# Mutating a nanobody against a ribonuclease P protein

Target, the ribonuclease P protein component of Vibrio campbellii: MNTYAFNRELRLLTPEHYQNVFQQAHRAGSPHFTIIARNNKLSHPRLGLAVPKKQIKTAVGRNRFKRLARESFRNNQHQLPNKDFVVIAKKSAQDLSNEELFKLFDKLWHRLSRPSRG

Starting nanobody: QVQLVESGGGMVQPGGSLRLSCAASGFTDETLSMSWVRRAPGKGPEWVSVILDFLDETSYADSVEGRFTISRDNAKNTLYLQMNSLKPEDTALYYCARFVLSDDESRTYWGQGTQVTVSS

Predicted starting complex, target first:
């Protein structure tokens, strides 16, 4: 176990990375944000962020959501399956406290980490 | 009801040009991604180009970069693909796609495709 840092290798970096997830994704949603995911062929998860200006109109608000999402992913990275995740913000995410957002993230990460069952 | 309709395909000689259009209607939710994907005979889908609205970025597959240009006209709710210097290997059924953010079910919508055939 090395670190909980958010390195470049843990990020979706190109439009192609995002498009691959958008094309065929499993999802876990809430009224405030959704997380979509697609299996990757790597030995670790990756994170992409979609924080649309039409949903969160201020740069401060968008940056806050991005920081919280990155922190939550970073803290859960060793429990997450090898998938590419895209976290998509909705307008109402701005209404939640940091604690409420982290609890919701943890719930959705858990939902997306359930193994296949017979 | 949402709908994506491609047009502009046809037959063209190598070195020629075509402009594909994808008209969208009925979309009330926010579109995060607009893309072109092609399927050549006997092959699986290959993405061609994408616009990601939330990043203000576009990208192209290596095989088409420098020859194809993706663009859009938001007033007409239409996505375009300008294809120049066409080659026989560009022969495929071309689909447009949109990933749409929704409160209930965020998903990708596809058109039915328009055929492009490049041959002598």
């Amino acid at each position: 176990m090395n670190t909980y840092a958010f390195n470049r290798e843990l990020r979706l970096l190109t439009p192609e990375h995002y498009q691959n997830v958008f094309q065929q994704a499993h999802r876990a949603g809430s009224p405030h944000f959704t997380i979509i995911a697609r299996n990757n062929k790597l030995s670790h998860p990756r994170l992409g962020l979609a924080v649309p200006k039409k949903q969160i109109k201020t740069a401060v608000g968008r940056n806050r959501f991005k920081r919280l999402a990155r922190e939550s992913f970073r803290n859960n990275q060793h429990q997450l399956p090898n998938k590419d995740f895209v976290v998509i913000a909705k307008k109402s995410a701005q209404d939640l406290s940091n604690e409420e957002l982290f609890k919701l993230f943890d719930k959705l990460w858990h939902r997306l980490s359930r193994p296949s069952r017979g | 009801q949402v709908q994506l309709v491609e047009s502009g395909g046809g037959m063209v000689q190598p070195g020629g040009s075509l402009r594909l259009s994808c008209a969208a209607s009925g979309f009330t939710d926010e579109t995060l991604s607009m893309s072109w994907v092609r399927r050549a005979p006997g092959k699986g889908p290959e993405w061609v180009s994408v616009i990601l609205d939330f990043l203000d970025e576009t990208s192209y597959a290596d095989s088409v970069e420098g020859r194809f240009t993706i663009s859009r006209d938001n007033a007409k709710n239409t996505l375009y693909l300008q294809m120049n210097s066409l080659k026989p290997e560009d022969t495929a059924l071309y689909y447009c796609a949109r990933f749409v953010l929704s409160d209930d079910e965020s998903r990708t919508y596809w058109g039915q495709g328009t055929q492009v055939t490049v041959s002598s």

The target site combines a helical stretch from Pro15 to Gln23, strands bearing Arg27, Thr34 and Ile88, and nearby loops. Residues marked "target" belong to that chain, and all others to the nanobody. Numbering is sequential, not by an antibody scheme.

All structures and effects here are computational predictions, not measurements. Each variant is compared with the parent sequence, the best design so far.

## 1. Leu52 to Tyr, Leu101 to Val, Ser106 to Ala

Q: Leu52 in CDR2 rests against target Pro15, Tyr18 and Phe22. In CDR3, Leu101 meets target Gln55, Ile88 and Lys90, and Ser106 grazes target Arg27. Do these mutations weaken the interaction?

A: Yes, the predicted interaction weakens greatly. The variant cannot be placed reliably on the target. Tyrosine may crowd the helix, but no single mutation can be blamed.

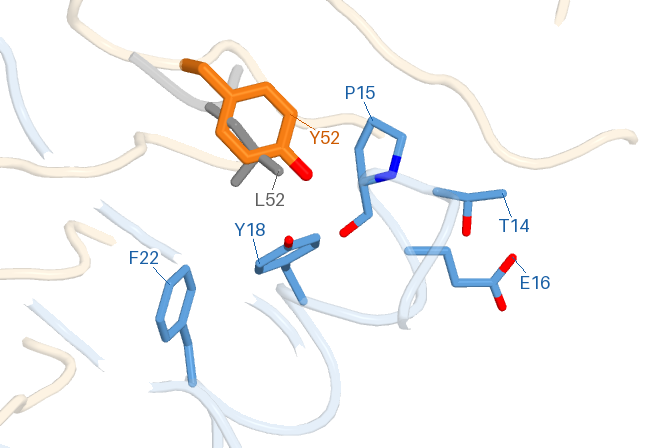
Leu52 (gray) to Tyr (orange), overlaid on the parent pose, with target Pro15, Tyr18 and Phe22 (blue). In every panel, a dashed line is a polar contact in that particular model; a bond that most other predictions lack is treated as absent in the text.

## 2. Asp56 to Gly, Glu57 to Ser, Ser106 to Val

Q: Asp56 and Glu57 in CDR2 and Ser106 only brush target Lys53, Pro15 and Arg27, respectively. If I introduce these mutations, does binding go down?

A: No, predicted binding goes up, and all three are kept. Val106 reaches target Phe22, while Gly56 and Ser57 touch little. Ser59 gains a hydrogen bond to target Glu16. Added hydrophobic contact and less negative charge near that glutamate may both help.

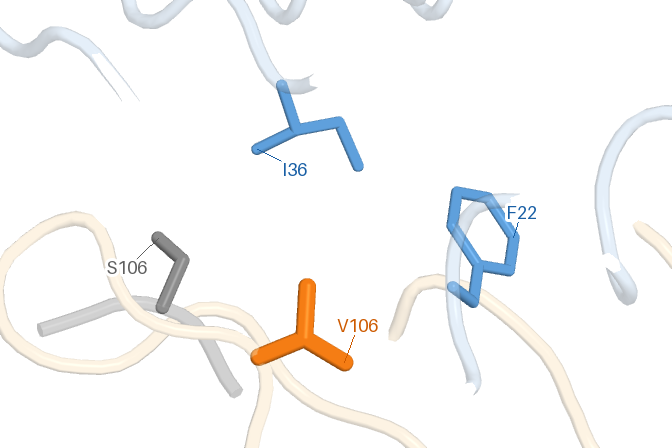
Ser106 to Val, with target Phe22 and Ile36.

## 3. Ser33 to Met, Leu101 to Val, Glu105 to Tyr

Q: Ser33 in CDR1 hydrogen-bonds to target Gln19 and touches target Phe22. In CDR3, Leu101 meets target Ile88 and Glu105 forms a salt bridge with target Arg27. Is binding increased, decreased or unchanged?

A: Decreased, in the prediction. Met33 and Val101 keep those neighbors, but the hydrogen bond disappears and Tyr105 scarcely reaches the arginine. The lost polar pairings are a plausible cause.

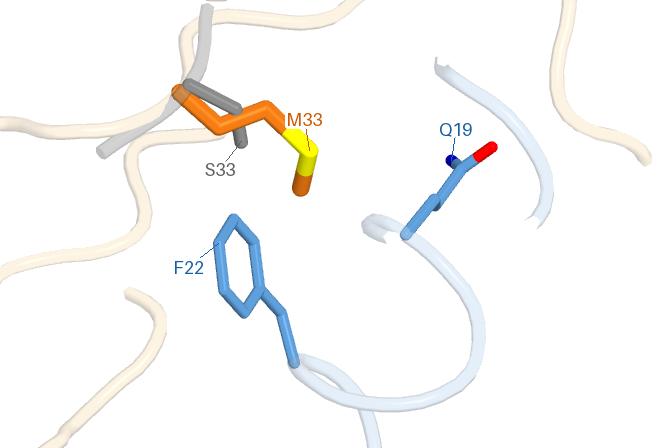
Ser33 to Met, with target Gln19 and Phe22.

## 4. Leu55 to Asp, Phe99 to Met

Q: Leu55 in CDR2 lies against target Tyr18, and Phe99 in CDR3 against target Gln19, Phe22 and Gln23. Does binding get worse or better?

A: Much worse, as modelled, with no dependable pose. Losing a flat ring against the helix may matter, as may putting a charge beside target Tyr18.

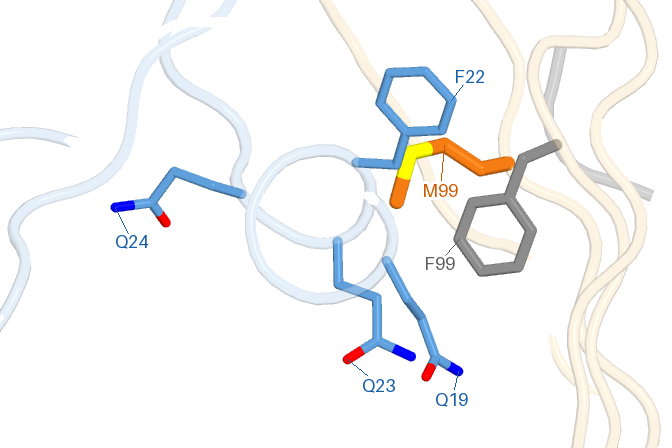
Phe99 to Met, with target Gln19, Phe22 and Gln23.

## 5. Ser59 to Arg, Asp104 to Thr, Val106 to Ala

Q: Ser59 in CDR2 contacts target Pro15 and Glu16, and Val106 target Phe22. Asp104 in CDR3 touches target Gly29, hydrogen-bonds to target Thr34 and forms a salt bridge with target Lys90. Is this variant a tighter or looser binder?

A: It is predicted to be far looser. Arg59 lies against target Thr14 and Pro15, but Thr104 and Ala106 merely skim target Arg27. CDR3 probably loses important anchoring.

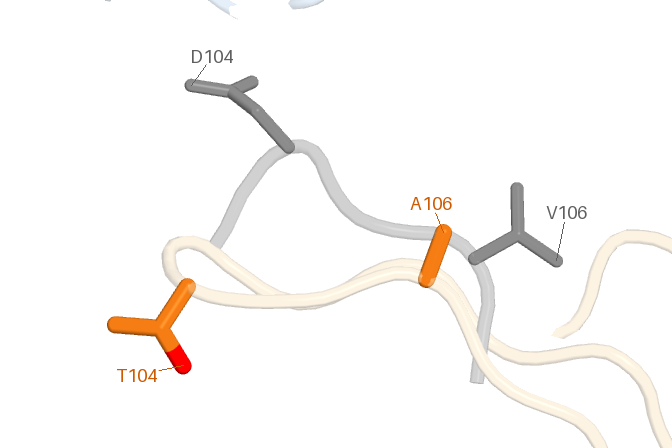
Asp104 to Thr and Val106 to Ala, with the parent overlaid on the new pose and no target residue close enough to draw.

## 6. Phe54 to Trp, Ser57 to Arg, Asp104 to Leu

Q: Phe54 in CDR2 nestles among target Tyr18, Phe22, Leu49 and Ala50. Ser57 grazes target Pro15, and Asp104 engages target Gly29, Thr34 and Lys90. In which direction does binding move?

A: Downward: predicted binding deteriorates. Trp54 and Arg57 gain hydrogen bonds to the backbone of target Leu49 and Leu13, respectively, but Leu104 retains only target Gly29. Losing the aspartate's polar bonds may outweigh those gains.

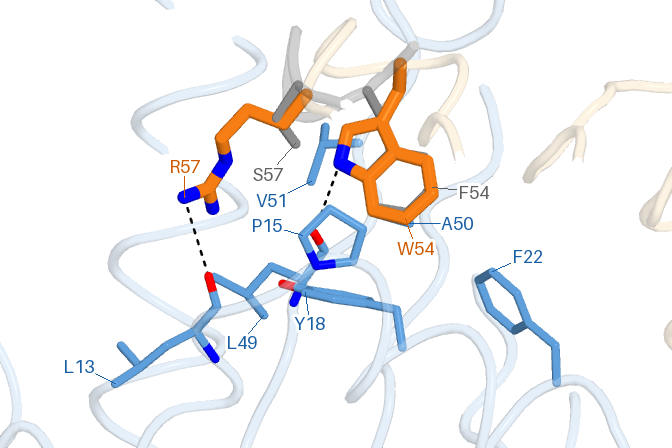
Phe54 to Trp and Ser57 to Arg, with target Leu13, Tyr18, Phe22 and Leu49.

## 7. Ser33 to Gly, Leu52 to Trp, Ser59 to Asn

Q: Ser33 and Ser59 hydrogen-bond to target Gln19 and Glu16, respectively, and Leu52 sits against target Pro15 and Tyr18. Do these mutations weaken the interaction?

A: Yes, a large weakening is predicted, and no trustworthy pose emerges. As in variant 1, a bulky ring at position 52 may not fit, though neither variant isolates it.

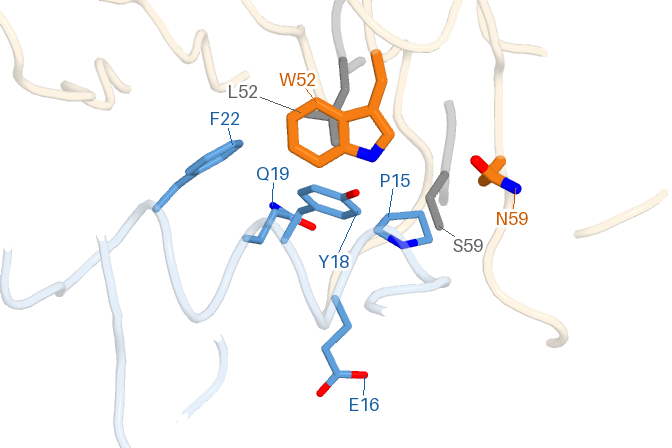
Leu52 to Trp and Ser59 to Asn, with target Pro15, Glu16 and Tyr18.

## 8. Glu30 to Ile, Leu55 to Gly

Q: Glu30 in CDR1 touches target Pro52 and hydrogen-bonds to target Gln55, while Leu55 meets target Tyr18. If I mutate both, does binding go down?

A: No, computed binding goes up, and both join the parent sequence. Ile30 settles against target Gln55 and Ile88, while Gly55 makes no lasting contact. Hydrophobic packing on the strand plausibly outweighs what is lost.

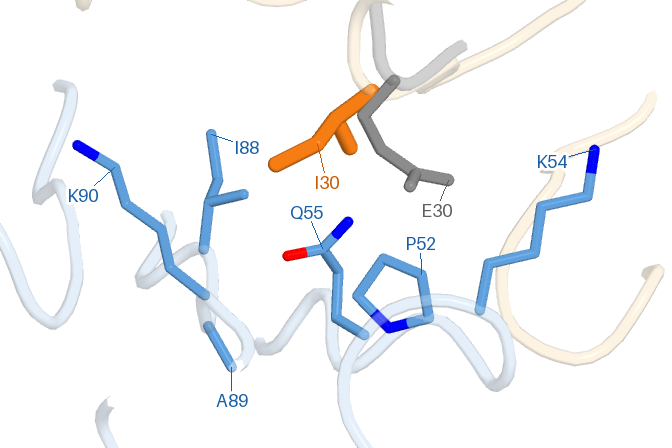
Glu30 to Ile, with target Pro52, Gln55 and Ile88.

## 9. Ser57 to Glu, Glu105 to Ser

Q: Ser57 now rests on target Pro15, and Glu105 pairs with target Arg27. Classify binding as increased, decreased or unchanged.

A: Sharply decreased, in the prediction. Glu57 still meets the proline, and Ser105 replaces the salt bridge with a hydrogen bond. Moving negative charge away from the arginine and toward target Glu16 is probably unfavorable.

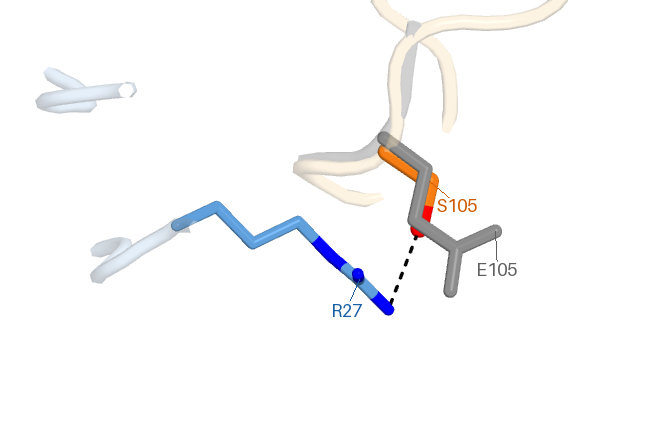
Glu105 to Ser, with target Arg27.

## 10. Thr31 to Ile, Phe99 to Asp, Leu101 to Tyr

Q: Thr31 in CDR1 has no regular partner. Phe99 covers target Gln19, Phe22 and Gln23, and Leu101 target Thr34 and Ile88. Is binding worse or better?

A: It is expected to be far worse. Ile31 brushes target Lys54 and Tyr101 keeps leucine's partners, but Asp99 retains only target Phe22. Burying a charge in place of a ring is likely costly.

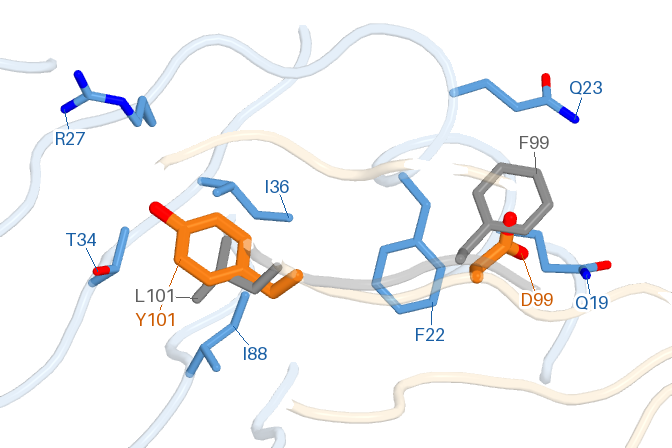
Leu101 to Tyr and Phe99 to Asp, with target Gln19, Phe22, Thr34 and Ile88.

## 11. Val50 to Ala, Ser57 to Gly, Ser59 to Gly

Q: Val50 in CDR2 skims target Pro15 and Gln19. Both serines touch that proline, and Ser59 hydrogen-bonds to target Glu16. Is this variant tighter or looser?

A: Neither; predicted affinity roughly matches the parent sequence, which is retained. All three new residues make only faint contact, while framework Trp47 gains a hydrogen bond to target Gln19. The old contacts seem minor or compensated.

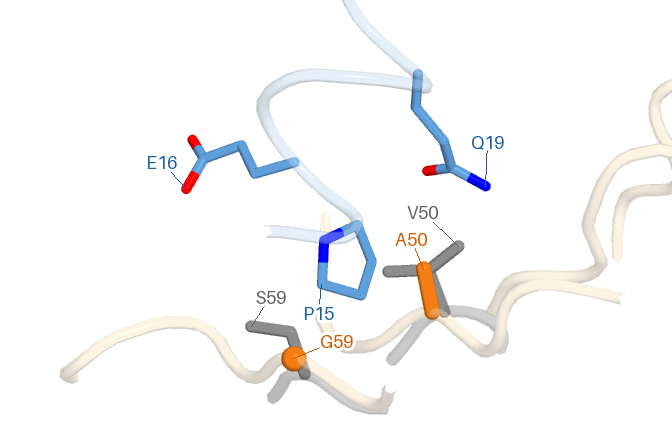
Ser59 to Gly and Val50 to Ala, with target Pro15, Glu16 and Gln19.

## 12. Phe54 to Tyr, Thr58 to Pro, Asp104 to Lys

Q: Phe54 contacts target Tyr18, Phe22, Leu49 and Ala50. Thr58 in CDR2 grazes target Pro15, and Asp104 bonds with target Thr34 and Lys90. Indicate the direction of any change in binding.

A: Downward, as computed. Tyr54 exchanges target Phe22 and Leu49 for target Pro52. Lys104 keeps only a backbone hydrogen bond to target Arg27. Charge reversal near target Lys90 and a hydroxyl in a nonpolar patch could each hurt.

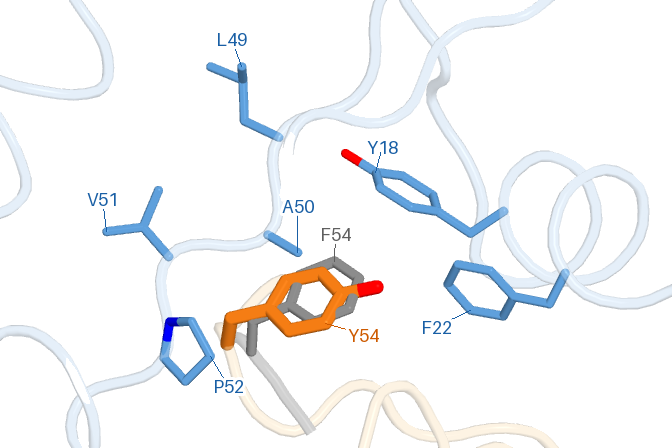
Phe54 to Tyr, with target Tyr18, Phe22, Leu49, Ala50 and Pro52.

## 13. Leu32 to Tyr, Thr58 to Asp, Glu105 to Pro

Q: Leu32 in CDR1 spans target Phe22 and Ile88, Thr58 brushes target Pro15, and Glu105 pairs with target Arg27. Do these mutations weaken the interaction?

A: Yes, the modelled interaction is much weaker. The nanobody shifts, Tyr32 only grazes target Lys54, and Asp58 and Pro105 lack stable contacts. Tyrosine may be too large here, and proline may distort CDR3.

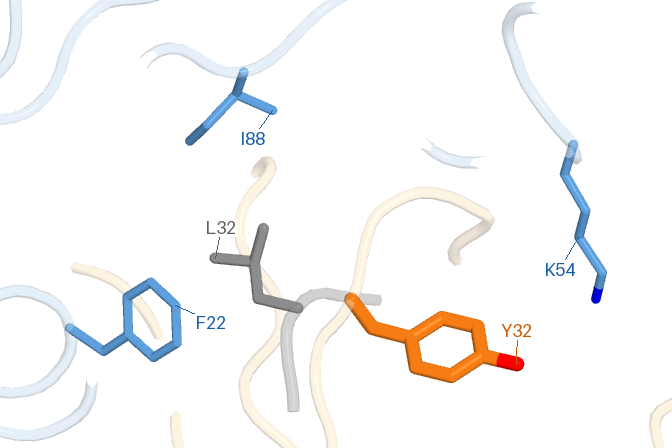
Leu32 to Tyr, with target Phe22, Lys54 and Ile88.

## 14. Gly55 to Thr, Ser57 to Met, Phe99 to Tyr

Q: Gly55 has no steady partner, Ser57 meets target Pro15, and Phe99 covers target Gln19, Phe22 and Gln23. If I introduce these mutations, does binding drop?

A: No, predicted binding rises, and all three carry forward. Thr55 stays unengaged, Met57 meets the proline, and Tyr99 keeps only the glutamines. Methionine suits proline's nonpolar ring and tyrosine suits polar neighbors, but the contacts alone do not explain the gain.

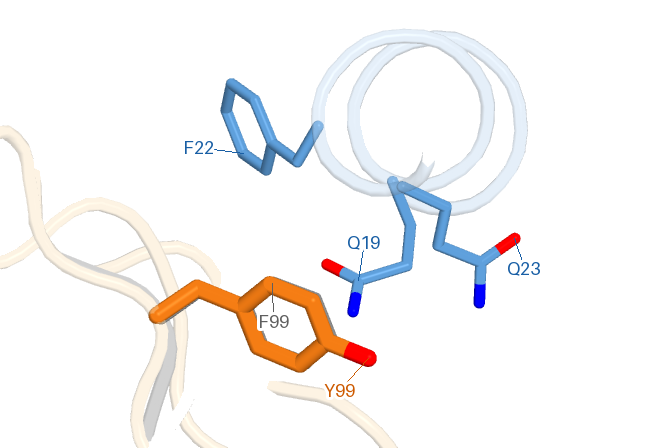
Phe99 to Tyr, with target Gln19, Phe22 and Gln23.

## 15. Ile30 to His, Leu32 to Ile

Q: Ile30 lies against target Gln55 and Ile88, and Leu32 against target Phe22 and Ile88. Is binding increased, decreased or unchanged?

A: Greatly decreased, in the prediction. Both positions keep their partners, and His30 adds target Pro52 and a hydrogen bond to the backbone of target Ala89. Tyr99 loses target Gln23, which hardly accounts for so large a drop.

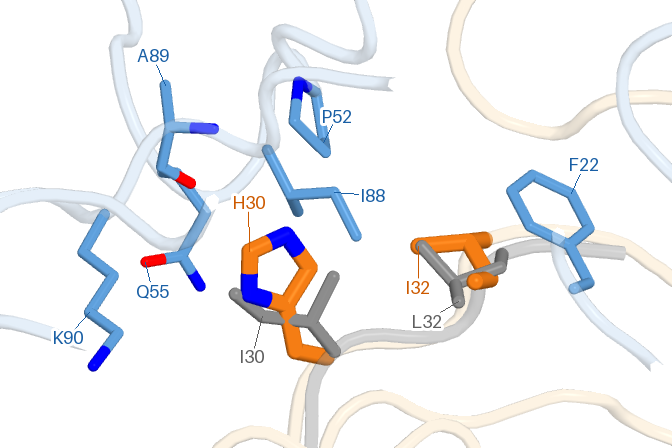
Ile30 to His and Leu32 to Ile, with target Phe22, Gln55, Ile88 and Ala89.

## 16. Ile30 to Gln, Val106 to Met

Q: Ile30 touches target Gln55 and Ile88, and Val106 target Phe22. Does binding get worse or better?

A: Worse, as modelled. Met106 adds target Ile36. Gln30 touches target Pro52 and hydrogen-bonds to target Gln55, like the original glutamate, but leaves target Ile88. This suggests that position 30 prefers hydrophobic packing.

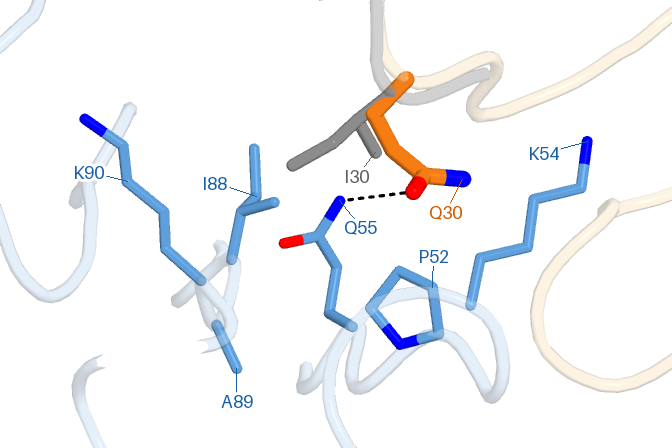
Ile30 to Gln, with target Pro52, Gln55 and Ile88.

## What this target wants from a binder

The best design is variant 14, predicted to bind far better than the start. It carries Ile30, Thr55, Gly56, Met57, Tyr99 and Val106.

Final sequence: QVQLVESGGGMVQPGGSLRLSCAASGFTDITLSMSWVRRAPGKGPEWVSVILDFTGMTSYADSVEGRFTISRDNAKNTLYLQMNSLKPEDTALYYCARYVLSDDEVRTYWGQGTQVTVSS

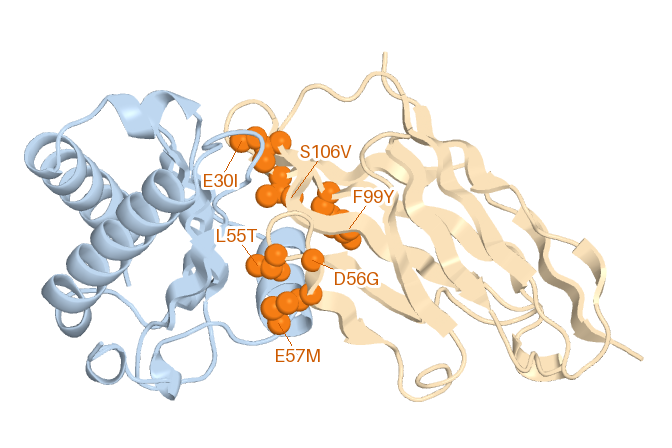
The final complex, with the target pale blue, the nanobody pale orange and mutated side chains as orange spheres.

Because mutations come in groups, individual preferences are inferred. The predictions favor hydrophobic coverage of the helix: Leu52 and Met57 at target Pro15, Phe54 at target Tyr18 and Phe22, and Leu32 and Val106 also at target Phe22. Ile30 and Leu101 extend that coverage to target Ile88.

They also favor a small hydrogen-bonding residue at 33 for target Gln19, and an aromatic ring at 99. Acidic residues suit 104 and 105, near target Lys90 and Arg27, although only Asp104 retains its salt bridge in the final design. Positions 50, 55 and 59 appear more tolerant.

The predictions disfavor bulky rings at 32 and 52, enlarging Phe54, polar residues at 30, and negative charge at 57 or 99. Extra hydrogen bonds alone do not reliably improve predicted binding.